The target is a TIGR00266 family protein.

Target sequence: MKYKIIGSTMQHLILELEPGEVVTAESGRLLFMSDNVKMETKVKGGFLGGLKRKIAGESFFMVYFSPVKGPGIVGFAAESPGKIIPVELGPGESMICQRDAFVASEESVEIEAAFVRRLGAGLFGGEGLFLQRVTGPGTFFVNIGGEIIEYNLEEGQRLLVDTSCVGMFQPSVTYEIRRIRGVRNILFGGESLFLVELTGPGKVWLQSMPVRELAREIGKYLSSGERRGGGFSIDIGGFKMGR

Starting nanobody, numbered sequentially along the chain: EVQLLESGGGLVQAGDSLRLSCAASGRTSSLSLMGWFRQAPGKEREFVAAILLVLDTTYYADSVKGRFTISRDNAKNTVYLQMNSLKPEDTAIYYCAARRRSSRISGLKLEAMNYWGQGTQVTVSS

This is the structural model for those sequences.
């Protein structure tokens, strides 16, 4: 399978598929495909003796792509400004990434839930930490929002990170959700602050502007742009935000 | 490991039909594709047909398209090759083949196949 990553900060992934090749993606990532590509949504686990995976008691759905006649192409868009990173994994080698960062992978790559935790109410409802384990062999693609921030953590070295800013990390890195209490929490709108404590050894990749943070910042202007009681309001294409 | 057992070969006349079966056993849940290759006397082994196990997409060599149909039953461990309108040029040893999901080599090439059956002879007389 050949791939191209096009652009600088609003990138696209293009995969070139030969007959018999299969690509998997989470639903909703498709930008375009050639007319000879078959697309199907299936429960994770395959068909022959397939394994169905549940994520926190929920079914896990994957979208599958393969050409039916000759070579085909499939394009995937990044959901947010940032970078798309190809990650090559050896047999049994894995990575932990945020659910929203995953774009697509080769069929040989296995994807399963690693951690699902909803945390408090945010500006747009419940926020959380949603991690997937991605296991090779093969290549998978992640979208890191904003700029990529890399750290190599030494054994026992700790890094406290906003939950939304976690992109991916090596499975040797352990994680724990920490609740921060005290007077300073009031400055964040009266909500508890939750951080992820990442403990080395291993490499971590952080996001400088994850899509959740971008949405939060945009939301401030949408809410402040509305007026109640017959004042002027700002509509985006006749659609009201925040539903 | 996976084992493949072909059956259904034999001697038939031109224009006849024949159905080959391939039963897979062992770690069949690790498979992504099953298919058929053939080798005529004095020639190299060539692709005939394949089916993707996750998508049920079927592939055919140009020489058999429209005459051969690959399928599988609800048991999912058996793949069939229905061969209609057989010609003397279809005379060959037919091999069942399978590809693992974890294979580094993908596609329909000989090199992509991880498991092979022993083969079954198909002979089409004039």
């Amino acid at each position: 399978m050949k791939y191209k990553i096009i652009g600088s900060t609003m990138q696209h992934l293009i995969l070139e598929l030969e007959p018999g090749e299969v690509v998997t993606a989470e639903s909703g990532r498709l930008l375009f495909m050639s007319d000879n590509v078959k697309m199907e949504t299936k429960v994770k686990g395959g068909f022959l003796g397939g394994l169905k995976r549940k994520i926190a008691g929920e079914s896990f759905f994957m979208v599958y792509f393969s050409p039916v006649k000759g070579p085909g192409i499939v394009g995937f868009a990044a959901e947010s400004p940032g970078k798309i990173i190809p990650v090559e994994l050896g047999p049994g080698e894995s990575m932990i990434c945020q659910r929203d960062a995953f774009v697509a992978s080769e069929e040989s790559v296995e994807i399963e839930a690693a951690f699902v935790r909803r945390l408090g109410a945010g500006l747009f409802g419940g926020e959380g930490l949603f991690l997937q384990r991605v296991t090779g062999p093969g290549t998978f693609f992640v979208n890191i929002g904003g700029e990529i921030i890399e750290y190599n953590l030494e054994e026992g070295q700790r890094l406290l990170v906003d939950t939304s800013c976690v992109g991916m990390f090596q499975p040797s890195v352990t994680y724990e959700i920490r609740r921060i209490r005290g007077v300073r929490n009031i400055l964040f709108g009266g909500e508890s602050l939750f951080l992820v404590e990442l403990t080395g050894p291993g490499k971590v990749w952080l996001q400088s502007m994850p899509v959740r943070e971008l949405a939060r910042e945009i939301g401030k202007y949408l809410s402040s742009g509305e007026r109640r009681g017959g004042g002027f309001s700002i509509d985006i294409g006749g659609f009201k935000m925040g539903r | 490991e996976v084992q493949l057992l072909e059956s259904g070969g034999g001697l038939v006349q031109a224009g006849d039909s024949l159905r080959l079966s391939c039963a897979a056993s062992g770690r069949t849940s690790s498979l992504s594709l099953m298919g058929w290759f053939r080798q005529a006397p004095g020639k190299e082994r060539e692709f005939v047909a394949a089916i993707l196990l996750v998508l049920d997409t079927t592939y055919y060599a140009d020489s058999v398209k429209g005459r051969f149909t690959i399928s599988r039953d609800n048991a999912k461990n058996t793949v069939y090759l229905q061969m209609n309108s057989l010609k003397p040029e279809d005379t060959a040893i037919y091999y069942c083949a399978a590809r693992r999901r974890s294979s580094r080599i993908s596609g329909l090439k000989l090199e992509a196949m991880n498991y092979w059956g022993q083969g079954t002879q198909v002979t089409v007389s004039s």

All structures and binding effects described here come from computation rather than measurement.

## Design 1: V54I and G107K

In the starting nanobody, V54 in CDR2 rests against target Y64, while G107 in CDR3 only grazes target P19, G20 and E21. With V54I and G107K in place, predicted binding is far weaker than for the starting sequence, which remains the working design.

No reliable binding geometry emerges. Isoleucine adds little to valine, whereas lysine puts a long, charged side chain where there was none. Crowding against the target loop is plausible, although the paired mutations cannot be judged separately here.

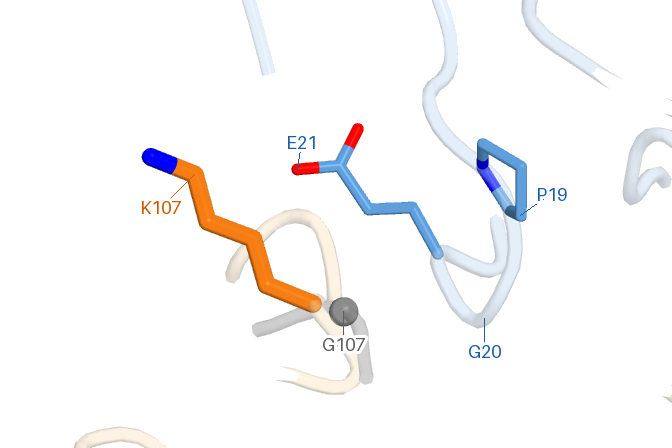
G107K is overlaid on the earlier pose near target P19, G20 and E21, with the old residue in gray, the new one in orange and target residues in blue. Here and below, any dashes link polar atoms that lie close in one sampled model; only those that persist from model to model count as bonds in the text.

## Design 2: V54I and L55Q

Beside V54 and its contact with target Y64, binder L55 lies across target E40, Y64 and S66 and forms a backbone hydrogen bond to K38. With V54I and L55Q, predicted binding improves, and this becomes the working design.

I54 stays against Y64. Q55 keeps the K38 bond and the E40 contact, and trades its other packing for a hydrogen bond to S66, as suits an amide beside a hydroxyl. Elsewhere, binder T28 meets target F47, binder R101 meets target L51, and binder N74 bonds to the backbone of target G45, while binder R104 loses its salt bridge to target E88. The gain cannot be assigned to either mutation, but the tolerance of I54 points to G107K as the likelier problem in design 1.

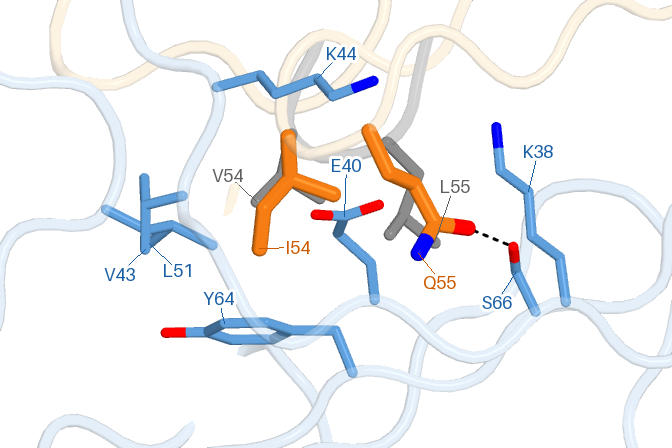
L55Q and V54I are shown among target residues including K38, E40, Y64 and S66.

## Design 3: Y59I, S106Y and L108R

Binder Y59 in CDR2 packs against target P19 and G20 and hydrogen bonds to the backbone of G20 and P67. In CDR3, L108 also covers P19 and G20, and S106 brushes G20 and E21. With Y59I, S106Y and L108R together, the binder is predicted to end up binding far worse than the working design, which is kept.

The variant has no dependable pose. All three mutations face the same target loop, and losing the tyrosine hydroxyl, adding a ring or charging a nonpolar contact could each disturb the fit.

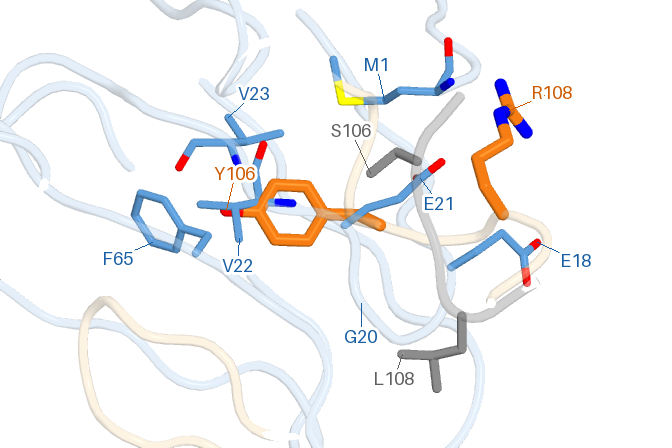
L108R and S106Y are overlaid on the earlier pose near target E18, G20, E21 and V22.

## Design 4: S32K, L53F and S106G

Binder S32 in CDR1 lies at the edge of target E107, L53 in CDR2 leans on target F47, and S106 lightly touches target G20 and E21. The S32K, L53F and S106G variant is predicted to leave the binder much less able to bind, and is set aside.

Its placement is unresolved, so there is no evidence that K32 pairs with E107. Phenylalanine may be too bulky beside F47, or glycine may loosen CDR3.

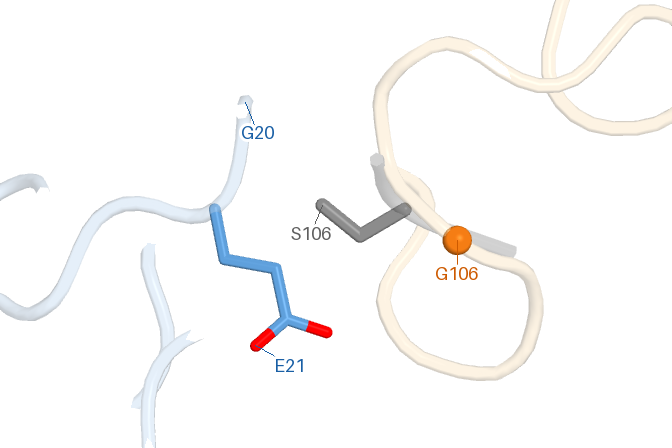
S106G is overlaid on the earlier pose beside target G20 and E21.

## Design 5: L52W and S102T

Binder L52 in CDR2 sits against target G20 and V22, and S102 in CDR3 has only marginal contact with target S108 and P137. If L52W and S102T are introduced, binding is expected to weaken sharply, so the working design stands.

No convincing complex is obtained. Tryptophan is the larger change, and its rigid rings may not fit where leucine approaches the target backbone, though threonine could also contribute.

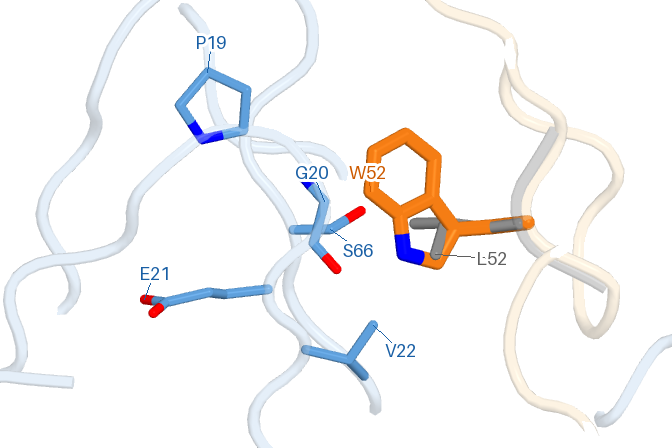
L52W is overlaid on the earlier pose near target P19, G20, E21, V22 and S66.

## Design 6: S32Y, I54L and R101P

Binder S32 skims target E107, and I54 contacts target Y64. R101 in CDR3 lies along target L51 and E107 and forms a salt bridge with E110. With S32Y, I54L and R101P in place, computed binding is far weaker than for the working design, and none is retained.

The model cannot place this variant with confidence. Proline removes the charge that paired with E110 and constrains the loop backbone, making it a reasonable suspect, but the other mutations are not cleared.

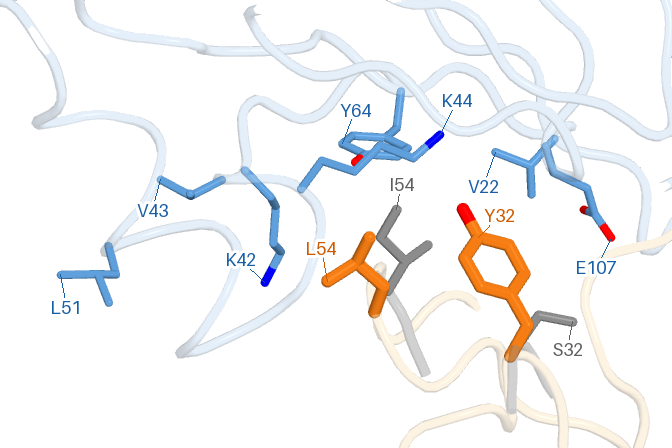
I54L and S32Y are shown with target residues including V22, L51, Y64 and E107.

## Design 7: I54W and R104A

Binder I54 rests on target Y64, and R104 in CDR3 rests on target P137. With I54W and R104A, predicted binding holds roughly steady, and the working design is unchanged.

W54 reaches target V22 and V43 as well as Y64, and its backbone bonds to that of target K44. A104 still touches P137. However, binder T28 leaves target F47 and binder Q55 leaves target E40. Position 54 appears to have room for a large hydrophobic group, with the new contacts perhaps offset by these losses or by the shorter side chain at 104.

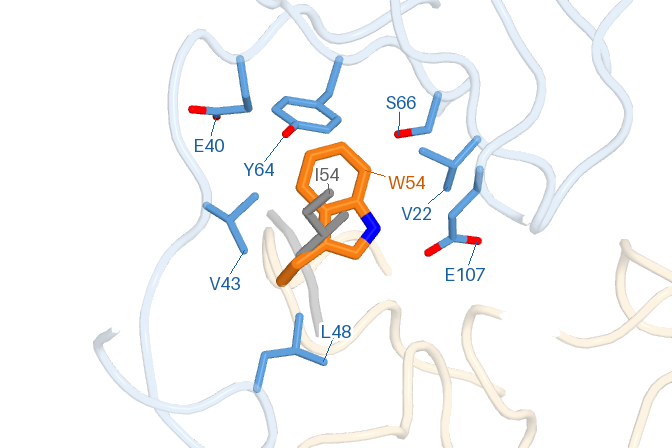
I54W is shown among target residues including V22, V43 and Y64.

## Design 8: L108E

Binder L108 covers target P19 and G20. With L108E alone, the binder is predicted to end up binding far worse, and leucine is kept.

No trustworthy pose remains. Proline and glycine offer a carboxylate no charged partner, and nearby target E18 and E21 may repel it. Arginine here was also part of a much weaker variant in design 3, consistent with a need for nonpolar contact.

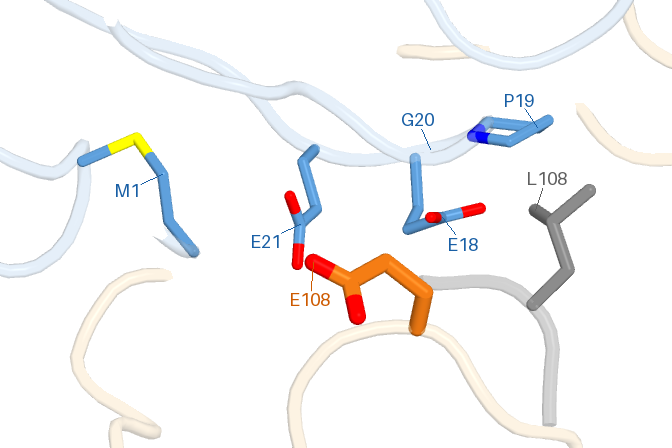
L108E is overlaid on the earlier pose near target E18, P19, G20 and E21.

## Design 9: Y59F

Binder Y59 combines packing on target P19 and G20 with hydrogen bonds to the backbone of G20 and P67. The Y59F variant is predicted to leave the binder less able to bind, so tyrosine stays.

The pose becomes uncertain. Because phenylalanine preserves the ring and removes only the hydroxyl, the result suggests that this group helps fix the nanobody against the target backbone.

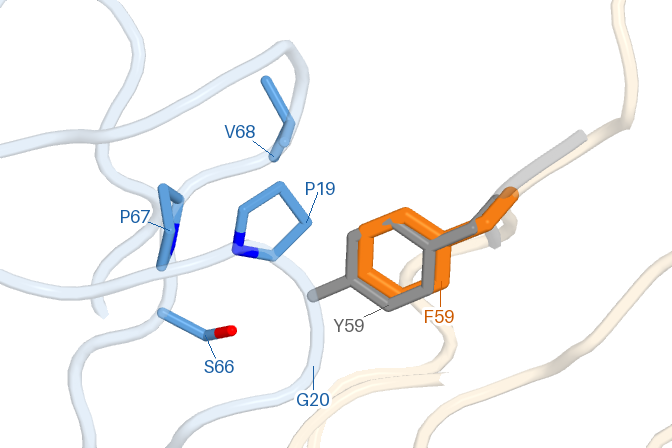
Y59F is shown with target P19, G20, S66, P67 and V68.

## Design 10: S29G and D56Y

Binder S29 in CDR1 shares a backbone hydrogen bond with target F47, while D56 in CDR2 scarcely reaches target K38 and K44. If S29G and D56Y are introduced, binding is expected to weaken greatly, and neither is carried forward.

There is no well-defined complex. Glycine can still make a backbone bond, but may leave CDR1 too flexible to hold it. Alternatively, tyrosine may crowd CDR2 or remove a useful attraction to the target lysines.

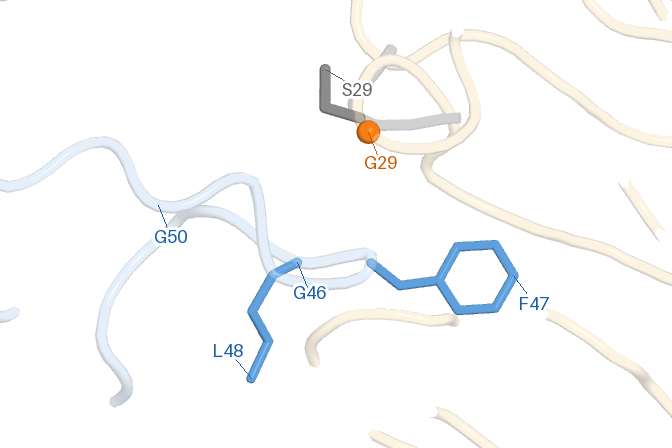
S29G is shown beside target G46, F47, L48 and G50.

## Design 11: T57I

Binder T57 in CDR2 sits loosely beside target K38, S66, P67 and V68. With T57I in place, predicted binding is stronger than for the working design, which this variant replaces.

I57 packs against K38, S66 and V68. Isoleucine retains threonine's branched shape but is longer and nonpolar, so it probably fills the gap between V68 and the hydrocarbon portion of K38. Binder Q55 shifts onto target V22 and Y64, giving up its E40 contact and S66 hydrogen bond, and binder T28 slips from target F47. That S66 bond therefore seems dispensable.

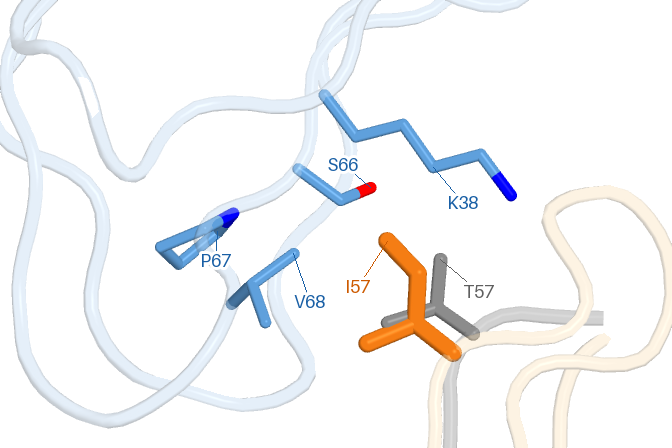
T57I is shown with target K38, S66, P67 and V68.

## Design 12: T28R, L52F and R101L

Binder T28 in CDR1 now only grazes target F47, and L52 contacts target V22. R101 lies against target E107 and shares a backbone hydrogen bond with S108. With T28R, L52F and R101L, predicted binding weakens markedly, and the working design is kept.

No credible pose is found. As in design 5, an aromatic residue at 52 may be too large. Leucine at 101 also removes a positive charge from an acidic neighbourhood, and the effects cannot be separated.

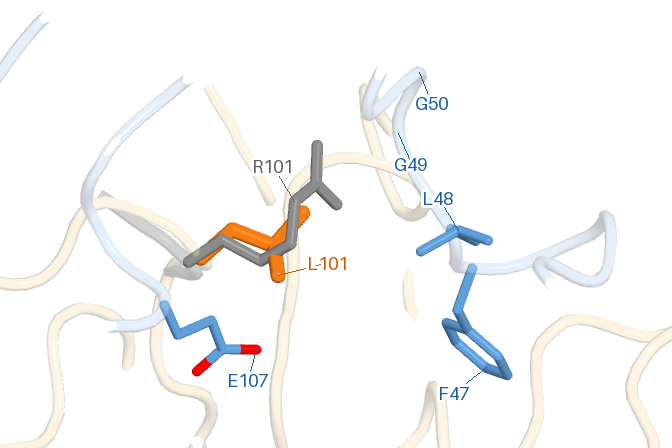
R101L is overlaid on the earlier pose near target F47, L48, G49, G50 and E107.

## Design 13: R101S, S103F and G107I

In CDR3, R101 engages target E107 and S108, S103 brushes S108, and G107 skirts target P19, G20 and E21. With R101S, S103F and G107I, the binder is predicted to end up binding far worse, and the variant is dropped.

Its position on the target is unresolved. The result echoes earlier losses on replacing R101 or enlarging G107, suggesting that this loop benefits from its charge and small residues, although neither position has been changed alone.

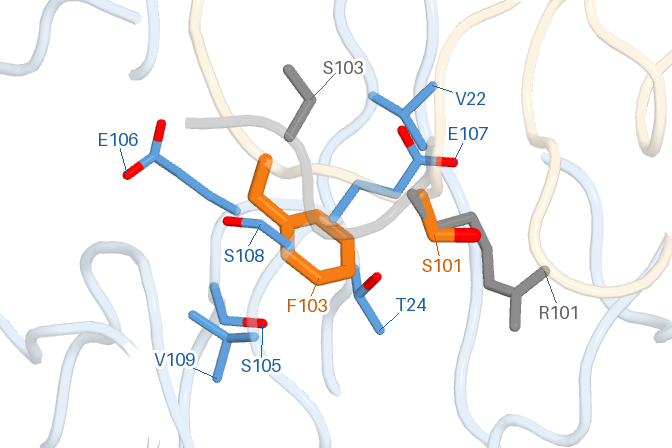
R101S and S103F are overlaid on the earlier pose near target residues including E106, E107 and S108.

## Design 14: L31I, L33N and Y59M

Binder L31 and L33 in CDR1 make no lasting target contact, whereas Y59 packs on target P19 and G20 and bonds to the G20 and P67 backbone. The L31I, L33N and Y59M variant is predicted to leave the binder much less able to bind, so the working design stands.

No secure pose emerges. Methionine lacks both the ring and the hydroxyl of tyrosine, in keeping with the loss seen for Y59F. The CDR1 mutations may also disturb the nanobody's own packing.

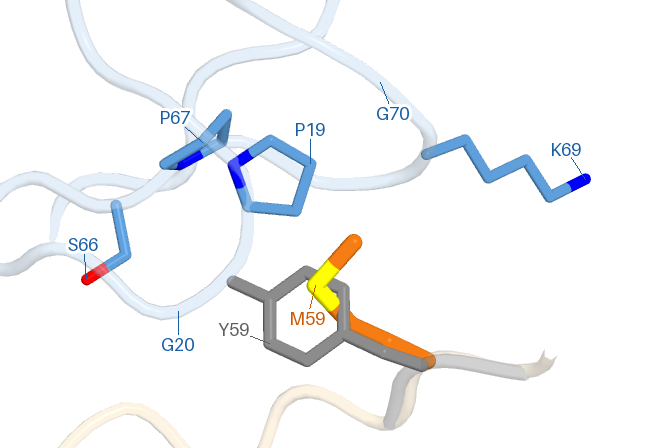
Y59M is overlaid on the earlier pose near target residues including P19, G20, S66 and P67.

## Design 15: M34I, Q55L and T58E

Binder M34 in CDR1 touches target F47. Q55 lies on target V22 and Y64 with a backbone hydrogen bond to K38, and T58 in CDR2 has no persistent target contact. If M34I, Q55L and T58E are introduced, binding is expected to improve, and all three enter the working design.

The restored L55 keeps the K38 bond and spreads across target E40, Y64, F65 and S66. I34 has no steady target contact, and E58 only brushes target V68. Binder I54 gains target V22, while binder Y59 adds packing on V68 and a hydrogen bond to target S66. Closer CDR2 packing may explain the gain, but no single mutation can be credited. Since both leucine and glutamine at 55 appear in improved designs, any preference may depend on their neighbours.

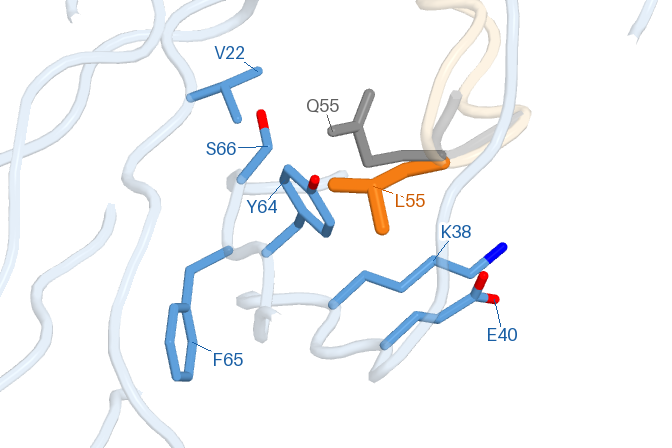
Q55L is shown with target V22, K38, E40, Y64, F65 and S66.

## The final design

Design 15 is the best overall, differing from the start by M34I, V54I, T57I and T58E. Its predicted binding is far better than that of the starting nanobody, with moderate confidence in the modelled interface.

Final sequence: EVQLLESGGGLVQAGDSLRLSCAASGRTSSLSLIGWFRQAPGKEREFVAAILLILDIEYYADSVKGRFTISRDNAKNTVYLQMNSLKPEDTAIYYCAARRRSSRISGLKLEAMNYWGQGTQVTVSS

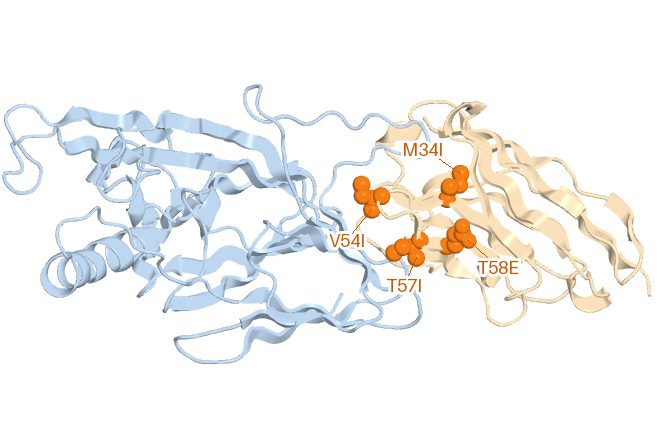
The final complex is shown with the target in pale blue, the binder in pale orange and the side chains that differ from the start as orange spheres.

## What the target asks of a binder

The predictions favor a largely hydrophobic CDR2 laid across target V22, Y64, S66 and V68. Isoleucine at binder position 57 is the one improvement isolated by a single mutation. Position 54 accommodates isoleucine or tryptophan, and position 55 accepts leucine or glutamine while keeping its backbone bond to target K38. At the target's P19 and G20 loop, the predictions favor tyrosine at binder position 59, for its ring and hydroxyl, and nonpolar leucine at 108.

Around this core, binder L53 and framework residues R72, N74 and N77 contact target F47, and binder R99 bonds to the target G20 backbone and pairs with E107. Of these binder residues, only L53 was varied, and never alone.

The clearest changes to avoid are removing the Y59 hydroxyl and placing an acidic residue at 108. More tentatively, because the evidence comes from combined mutations, the predictions favor keeping arginine at 101, avoiding aromatic residues at 52 and 53, and leaving positions 32, 106 and 107 small.